# Shaping a nanobody against an archaeal MazG-like domain

An arginine sits at the very beginning of our target's chain, and the starting nanobody surrounds it with aromatic rings and an opposing charge. The target is an archaeal NTP pyrophosphohydrolase MazG-like domain-containing protein, of which this sequence may be a single domain.

Here is the target: MRKLQSEVDELVNELGGYWKPFEMLAALIEELGEFSKEMLKFEGIKGENSKEKLIEEFGDVLFALVCIANYYGIDCEEALRKSISKYANRDLNLWK

And here is the starting nanobody: EVQLVESGGGLVQAGGSLRLSCVASGIDISSRYTAWYRQPPGNERDWVATIGPGGTSYADSVKGRFTVSRDNAKNTLYLQMNSLEPEDTATYYCWDAASDIWGQGTLVTVSS

Predicted starting complex, target first:
Amino acid sequence: MRKLQSEVDELVNELGGYWKPFEMLAALIEELGEFSKEMLKFEGIKGENSKEKLIEEFGDVLFALVCIANYYGIDCEEALRKSISKYANRDLNLWK
Amino acid sequence: EVQLVESGGGLVQAGGSLRLSCVASGIDISSRYTAWYRQPPGNERDWVATIGPGGTSYADSVKGRFTVSRDNAKNTLYLQMNSLEPEDTATYYCWDAASDIWGQGTLVTVSS
């Protein structure tokens, strides 16, 4: 994850820097919508599917999220590890 | 030439404080994703703290004791280290994400 956050930070700085926080949030929501549309196609609910387009829109969602993480100084790997640990402990406690 | 230079390391007694500096040249770090890492003797480099344009985050082991900050006018990244313990003994490195450049490191030794 560190290498990928580095590559995103490099690109964003070449493009003039990070947008305002709510602009970046709006961009993330837009990409989630595009990814959702490709999911609907892939699950046979809408139109023709494309694995390549599903991957592309997933990549766009990830890119938008990493921009926000870099903006707030969030280490993506550590943040994800914390969530993994949280859900592992919560689910184990609810096991029946 | 892009360069990051750490300073402010040294020998300190447990419970003490140090402030590390990382001066950047050849790049402007003022709105970048930048971080502090540390390498304890004989161990791998561990993440300590990160600062971006809009916020900071910290490893659990240093949260509440260490503060990362940036002076954009001086193009300098800081790490304020309080309540130091012997396990904080390490070489401390600053890192700039966009350039993928590391400083040379500054040694912090915390004695009991």

Every structure and binding outcome we will discuss comes from a prediction model, and none has been measured. Numbering runs sequentially along each chain, with no antibody numbering scheme.

That arginine is target R2, and it meets binder Y37, W95, D100 and W102. The nanobody's CDR3 loop lies along the helix carrying target S6 and D9, CDR2 follows target Y71 to G73, and Y33 of CDR1 reaches both regions. In each round, a script makes substitutions in the parent sequence, meaning the strongest design up to that point.

## Round 1: A97G

We begin in CDR3, where binder A97 rests against target S6 and D9 and hydrogen-bonds to S6 through its backbone. Glycine takes away its methyl group.

Predicted binding is improved, and G97 joins the parent sequence. The bond to S6 survives, although the close packing goes, as does the contact between binder A98 and target E10. Why would less contact help? Perhaps glycine lets the backbone settle more comfortably against the helix.

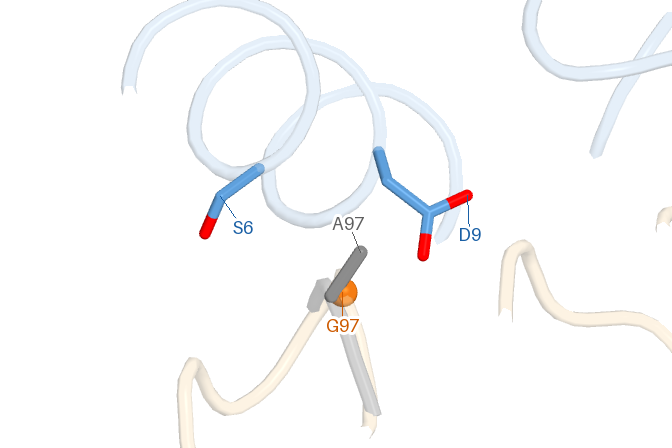
A97G beside target S6 and D9, with the old side chain in gray, the new one in orange and target residues in blue. In every panel, a dashed line is a polar contact in that particular model; the description keeps to bonds found in a majority of the models.

## Round 2: G97H

Now the same position, whose backbone bonds to target S6, receives a histidine ring.

The predicted effect is strongly negative, so G97 stays. The model cannot place this nanobody with confidence, which leaves no new contacts to trust. With the backbone so near the helix, a ring probably has nowhere to go.

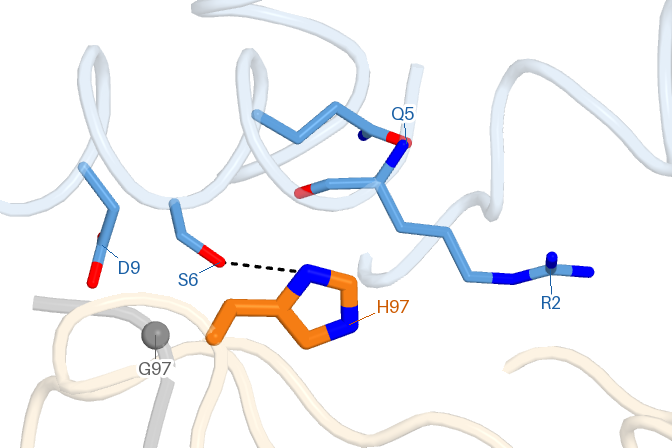
G97H with target R2, Q5, S6 and D9.

## Round 3: T50M

Over in CDR2, binder T50 sits against target G73. Methionine is longer and has no hydroxyl.

This variant underperforms badly in silico, with no reliable binding geometry, and we keep T50. A compact, branched side chain may suit the exposed backbone of G73 better than a flexible one, though the contacts alone do not settle it.

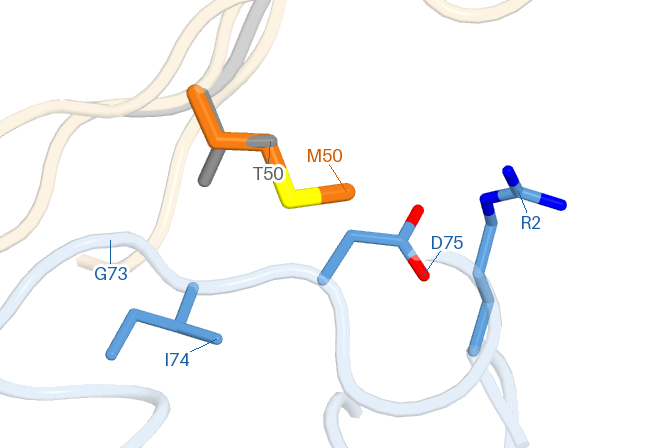
T50M with target R2, G73, I74 and D75.

## Round 4: G52Y+P53I+G97R

Binder G52 grazes target N70, Y71 and G73, while P53 leans on target Y18 and Y71. G97 supplies its backbone bond to target S6.

Predicted binding is much weaker, the placement becomes uncertain, and the set is dropped. Both glycines gain large side chains and CDR2 loses a rigid proline. Crowding or a reshaped loop is plausible, but we cannot single out one substitution.

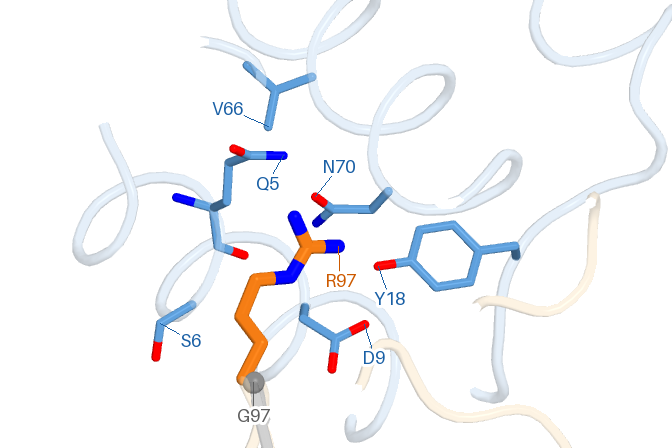
G97R, laid onto the parent's pose, with target residues including S6, D9 and N70.

## Round 5: G55S+S57T+G97E

Binder G55 lies at the edge of contact with target Y71 to G73, and S57 hydrogen-bonds to the backbone of G73. They change along with G97, the partner of target S6.

The combination has a large negative predicted effect and yields no dependable complex, so the parent sequence stands. Glutamate would bring bulk and negative charge near target D9, although either CDR2 substitution could also be responsible.

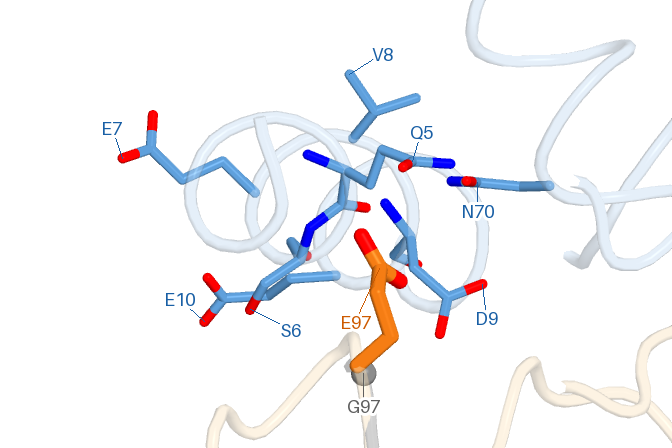
G97E, laid onto the parent's pose, with target residues including S6, D9 and E10.

## Round 6: Y33G

Look next at binder Y33. It lies against target Q5, D9, N70, G73 and I74, and hydrogen-bonds to Q5 and the backbone of I74. Its own backbone bonds to D9. Glycine removes the whole side chain.

Predicted binding is sharply reduced, and Y33 is retained. No convincing arrangement emerges, most likely because the substitution leaves a hollow in the middle of the interface.

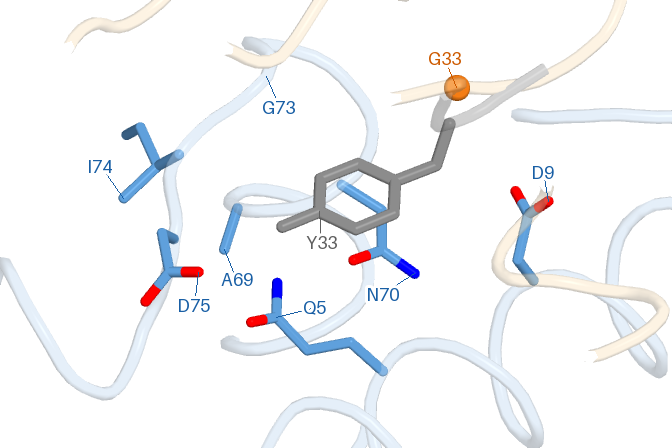
Y33G, laid onto the parent's pose, with target residues including Q5, D9, N70 and I74.

## Round 7: Y33H

Suppose the tyrosine spanning target Q5, N70 and I74 becomes a smaller, more polar ring.

Histidine underperforms the parent sequence by a wide margin in silico and is set aside. The model is unsure where the nanobody belongs. Burying histidine's ring nitrogens may be costly without well-placed partners, and being aromatic does not appear to be enough here.

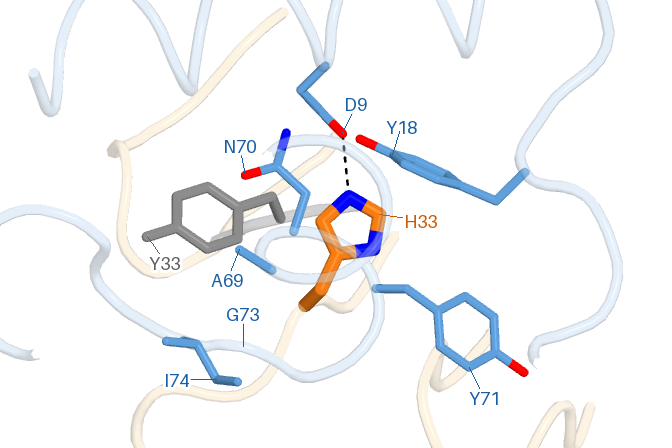
Y33H with target residues including D9, N70, G73 and I74.

## Round 8: D100F

In the parent sequence, D100 of CDR3 forms salt bridges with target R2 and K3. Phenylalanine replaces its charge with a hydrophobic ring.

Predicted binding is far weaker, with no well-defined complex, and the aspartate remains. A ring can stack against arginine, but it cannot balance a positive charge, which is probably what this end of the helix needs.

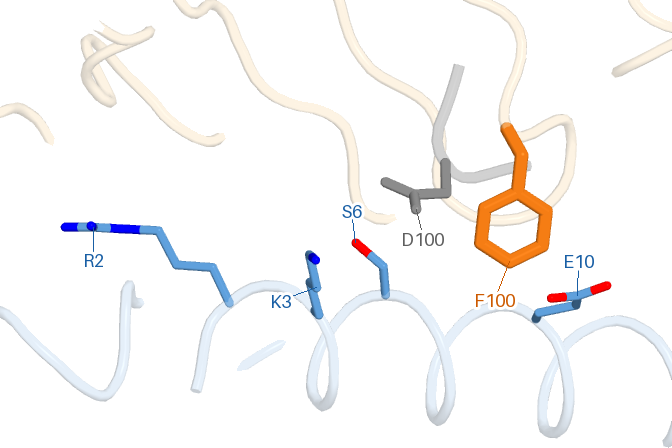
D100F with target R2, K3, S6 and E10.

## Round 9: R32Q

Binder R32, in CDR1, only brushes target D9 and N13. Glutamine is shorter and neutral.

The predicted effect is heavily negative, and we leave R32 in place. The model loses confidence in the whole arrangement, a result that such faint contacts do not explain.

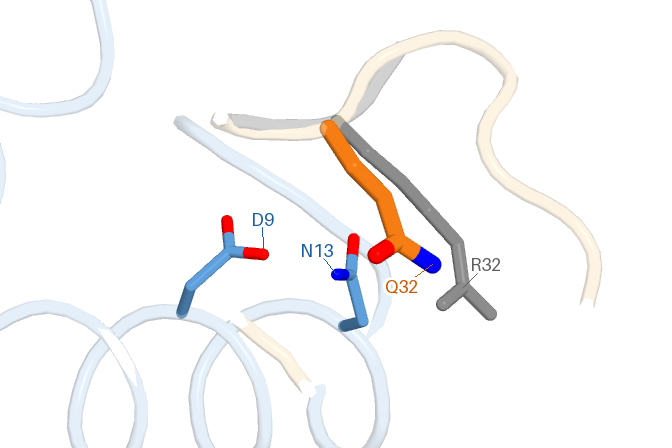
R32Q with target D9 and N13.

## Round 10: S31P+Y33F+G52R

Binder S31 skims target Y18, and G52 skims target N70, Y71 and G73. Y33 holds its broad patch, where phenylalanine would keep the ring without the hydroxyl.

Predicted binding is greatly reduced, no trustworthy placement appears, and nothing carries forward. Proline could distort CDR1, or arginine could crowd CDR2. With those alongside, we cannot tell whether the hydroxyl matters.

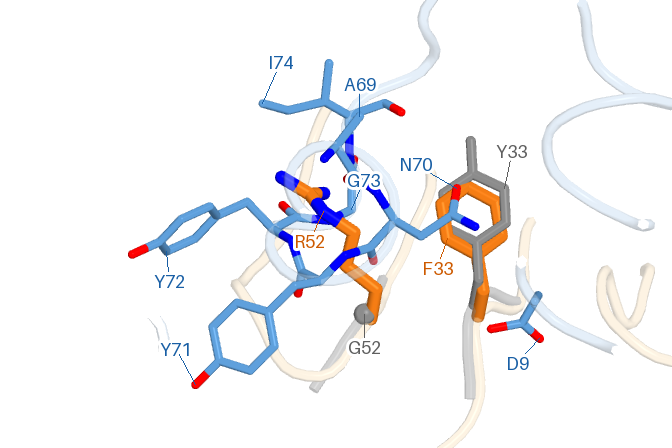
Y33F+G52R, laid onto the parent's pose, with target residues including D9, N70, Y71 and G73.

## Round 11: W95Y

Back in CDR3, binder W95 presses against target R2 and S6. Tyrosine offers a smaller aromatic face.

In silico, it underperforms severely and gives no settled complex, so W95 stays. Tryptophan's broad indole may cover the arginine and the neighboring helix in a way that tyrosine cannot.

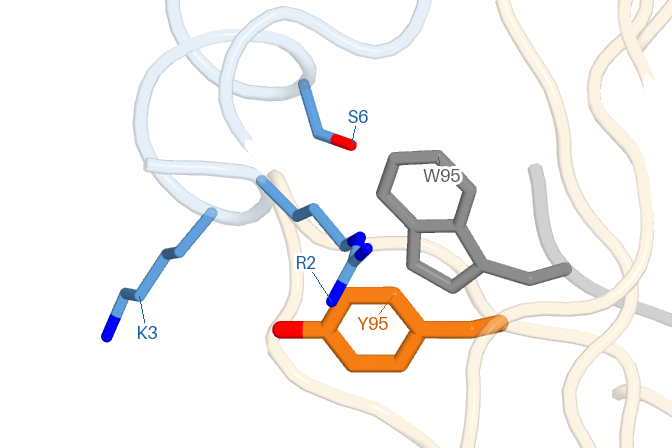
W95Y with target R2, K3 and S6.

## Round 12: Y33L

We return to binder Y33, with its hydrogen bonds to target Q5 and I74 and its reach across to G73. Leucine is shorter, branched and nonpolar.

Predicted binding is stronger, and L33 enters the parent sequence. It still nestles against target Q5, D9 and N70 and keeps the backbone bond to D9, while binder A98 regains contact with target E10. The tyrosine's side-chain hydrogen bonds are gone, as are its contacts with G73 and I74. Taken with glycine and histidine, this suggests that nonpolar filling matters more here than those bonds.

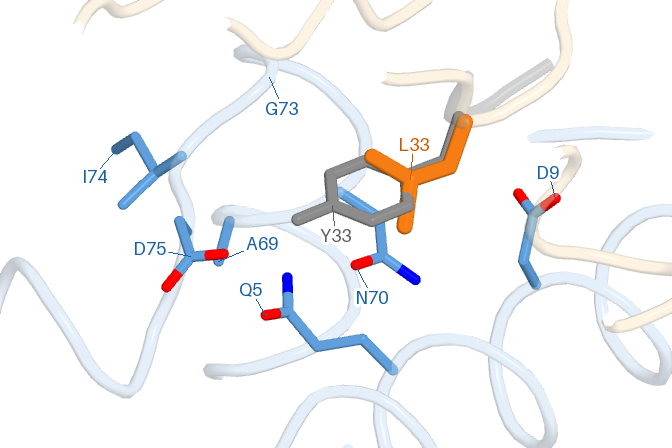
Y33L with target residues including Q5, D9, N70 and I74.

## Round 13: S57N

Binder S57 holds the backbone of target G73 through both its own backbone and its hydroxyl. Asparagine can also hydrogen-bond, but reaches farther.

The predicted effect is large and negative, so we keep serine. N57 makes only glancing contact with target G73 and I74, and binder T56 loses its backbone bond to target Y72. The longer side chain seems to push this stretch of CDR2 out of alignment.

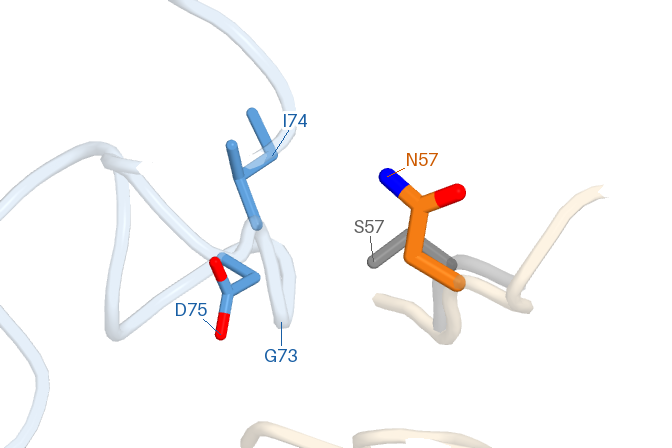
S57N with target G73, I74 and D75.

## Round 14: R32H+T56S+A98G

This round involves every CDR. Binder R32 is loosely near target D9 and N13, and T56 pairs backbone to backbone with target Y72. A98 touches target D9 and E10, bonding to D9 through its backbone.

The variant outperforms the parent sequence in silico, and all three substitutions carry forward. H32 now rests against target N13, and binder S31 gains a hydrogen bond to it. S56 and G98 preserve their backbone bonds, though G98 gives up alanine's packing. A better grip on N13 could contribute, as could a less crowded CDR3, but the credit belongs to the set.

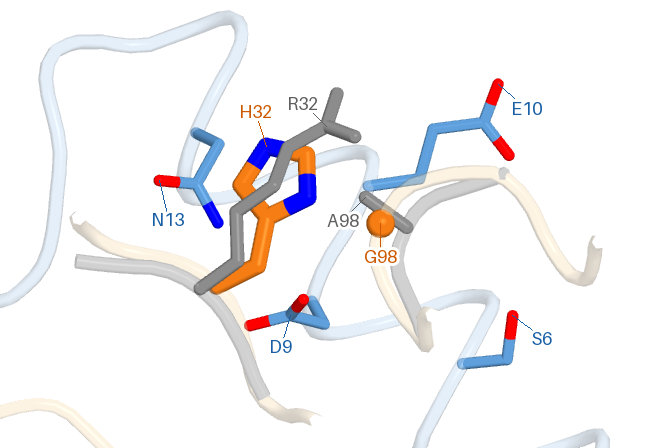
A98G+R32H with target S6, D9, E10 and N13.

## Round 15: G52S

Binder G52 lies just within reach of target N70, Y71 and G73. Serine adds a small polar side chain.

Predicted binding is much reduced, and G52 stays. S52 does form a new hydrogen bond to the backbone of target N70. However, binder P53 loses its contact with target Y71, and binder S57 loses its backbone pairing with target G73. Even a small side chain appears to displace the loop, costing more than the new bond returns.

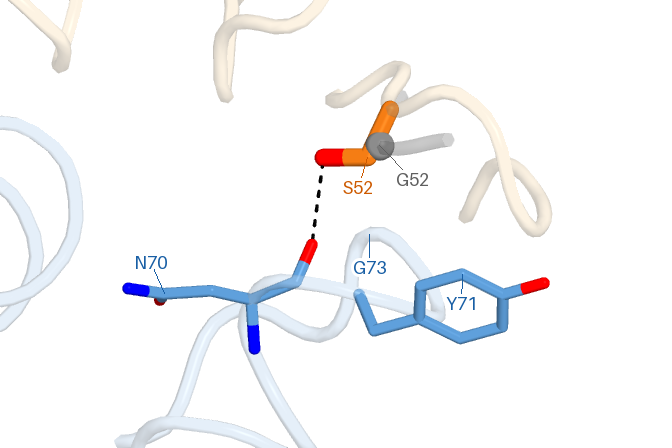
G52S with target N70, Y71 and G73.

## Round 16: G52D

The same glycine, beside target N70, Y71 and G73, now becomes aspartate.

Here predicted binding is far weaker, the model finds no secure placement, and the parent sequence is unchanged. Aspartate probably combines crowding with an unwelcome charge near backbone carbonyls. Every replacement tried here is consistent with a need for glycine, although only serine and aspartate were tested alone.

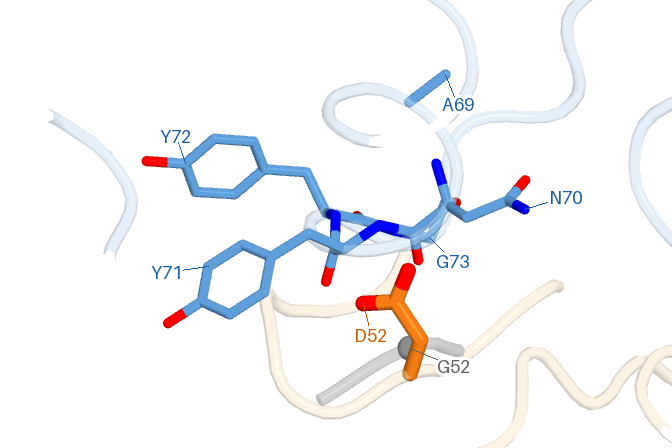
G52D, laid onto the parent's pose, with target residues including N70, Y71 and G73.

## Round 17: G54E+G55L+S57L

Binder G54 pairs with the backbone of target Y71, G55 lightly meets target Y71 to G73, and S57 hydrogen-bonds to G73. Each receives a larger side chain.

The trio underperforms dramatically in silico, leaves the complex poorly defined, and is discarded. Glycines permit turns that other residues find awkward, and leucine cannot replace serine's hydroxyl. Either could matter, and this round cannot separate them.

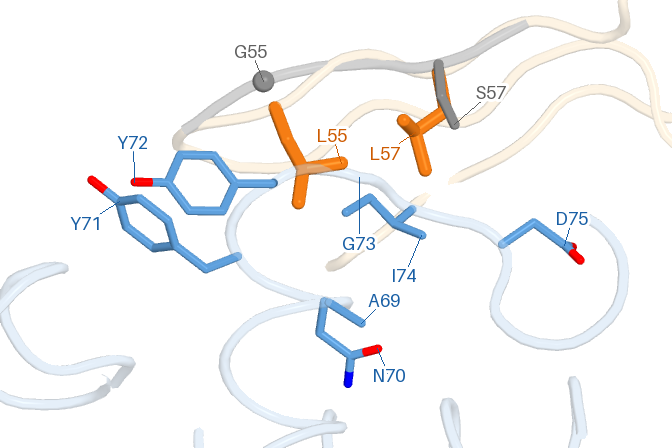
S57L+G55L, laid onto the parent's pose, with target residues including Y71, Y72 and G73.

## Round 18: T50Y

Binder T50, still lying against target G73, is exchanged for tyrosine.

The predicted effect is negative, and threonine stays. Y50 keeps the contact with G73 and extends to target D75, so a large residue can fit. The added contact does not explain the decline, though the ring may suit this polar surface less well than compact threonine.

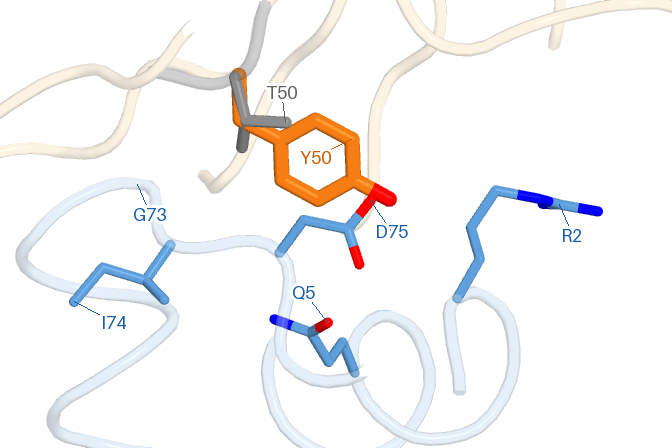
T50Y with target R2, Q5, G73, I74 and D75.

## What this target wants from a binder

The best design comes from round 14 and carries R32H+Y33L+T56S+A97G+A98G. Its predicted binding is much stronger than the starting nanobody's, and its modelled interface is moderately confident.

Its sequence is: EVQLVESGGGLVQAGGSLRLSCVASGIDISSHLTAWYRQPPGNERDWVATIGPGGSSYADSVKGRFTVSRDNAKNTLYLQMNSLEPEDTATYYCWDGGSDIWGQGTLVTVSS

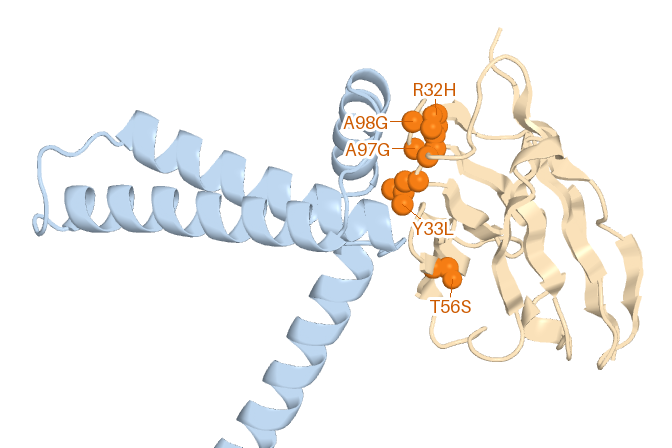
The final complex, with the target in pale blue, the binder in pale orange and side chains that differ from the start as orange spheres.

Around target R2, the predictions favor a broad aromatic face and a negative charge, supplied by binder W95 and D100. Binder Y37 and W102 complete that patch. Elsewhere in the framework, W47 lies against target D75 and E78, and D60 pairs with target K82. None of these framework residues was varied.

Along target S6 and D9, the predictions favor close backbone contact, with glycine at binder position 97. Next to it, compact, nonpolar L33 fills the space by target Q5, D9 and N70. Binder S31 and H32 engage target N13, although H32, S56 and G98 are supported only as a group.

Against target Y71 to G73, they favor a slender CDR2, with T50, G52 and S57 retained and the backbones of positions 54, 56 and 57 paired with the target's.

So avoid bulk at binder positions 52, 57 and 97, an empty space or a polar ring at 33, a smaller ring at 95, and the loss of charge at 100. In these predictions, a new hydrogen bond is a poor trade if it disturbs the close fit between the backbones.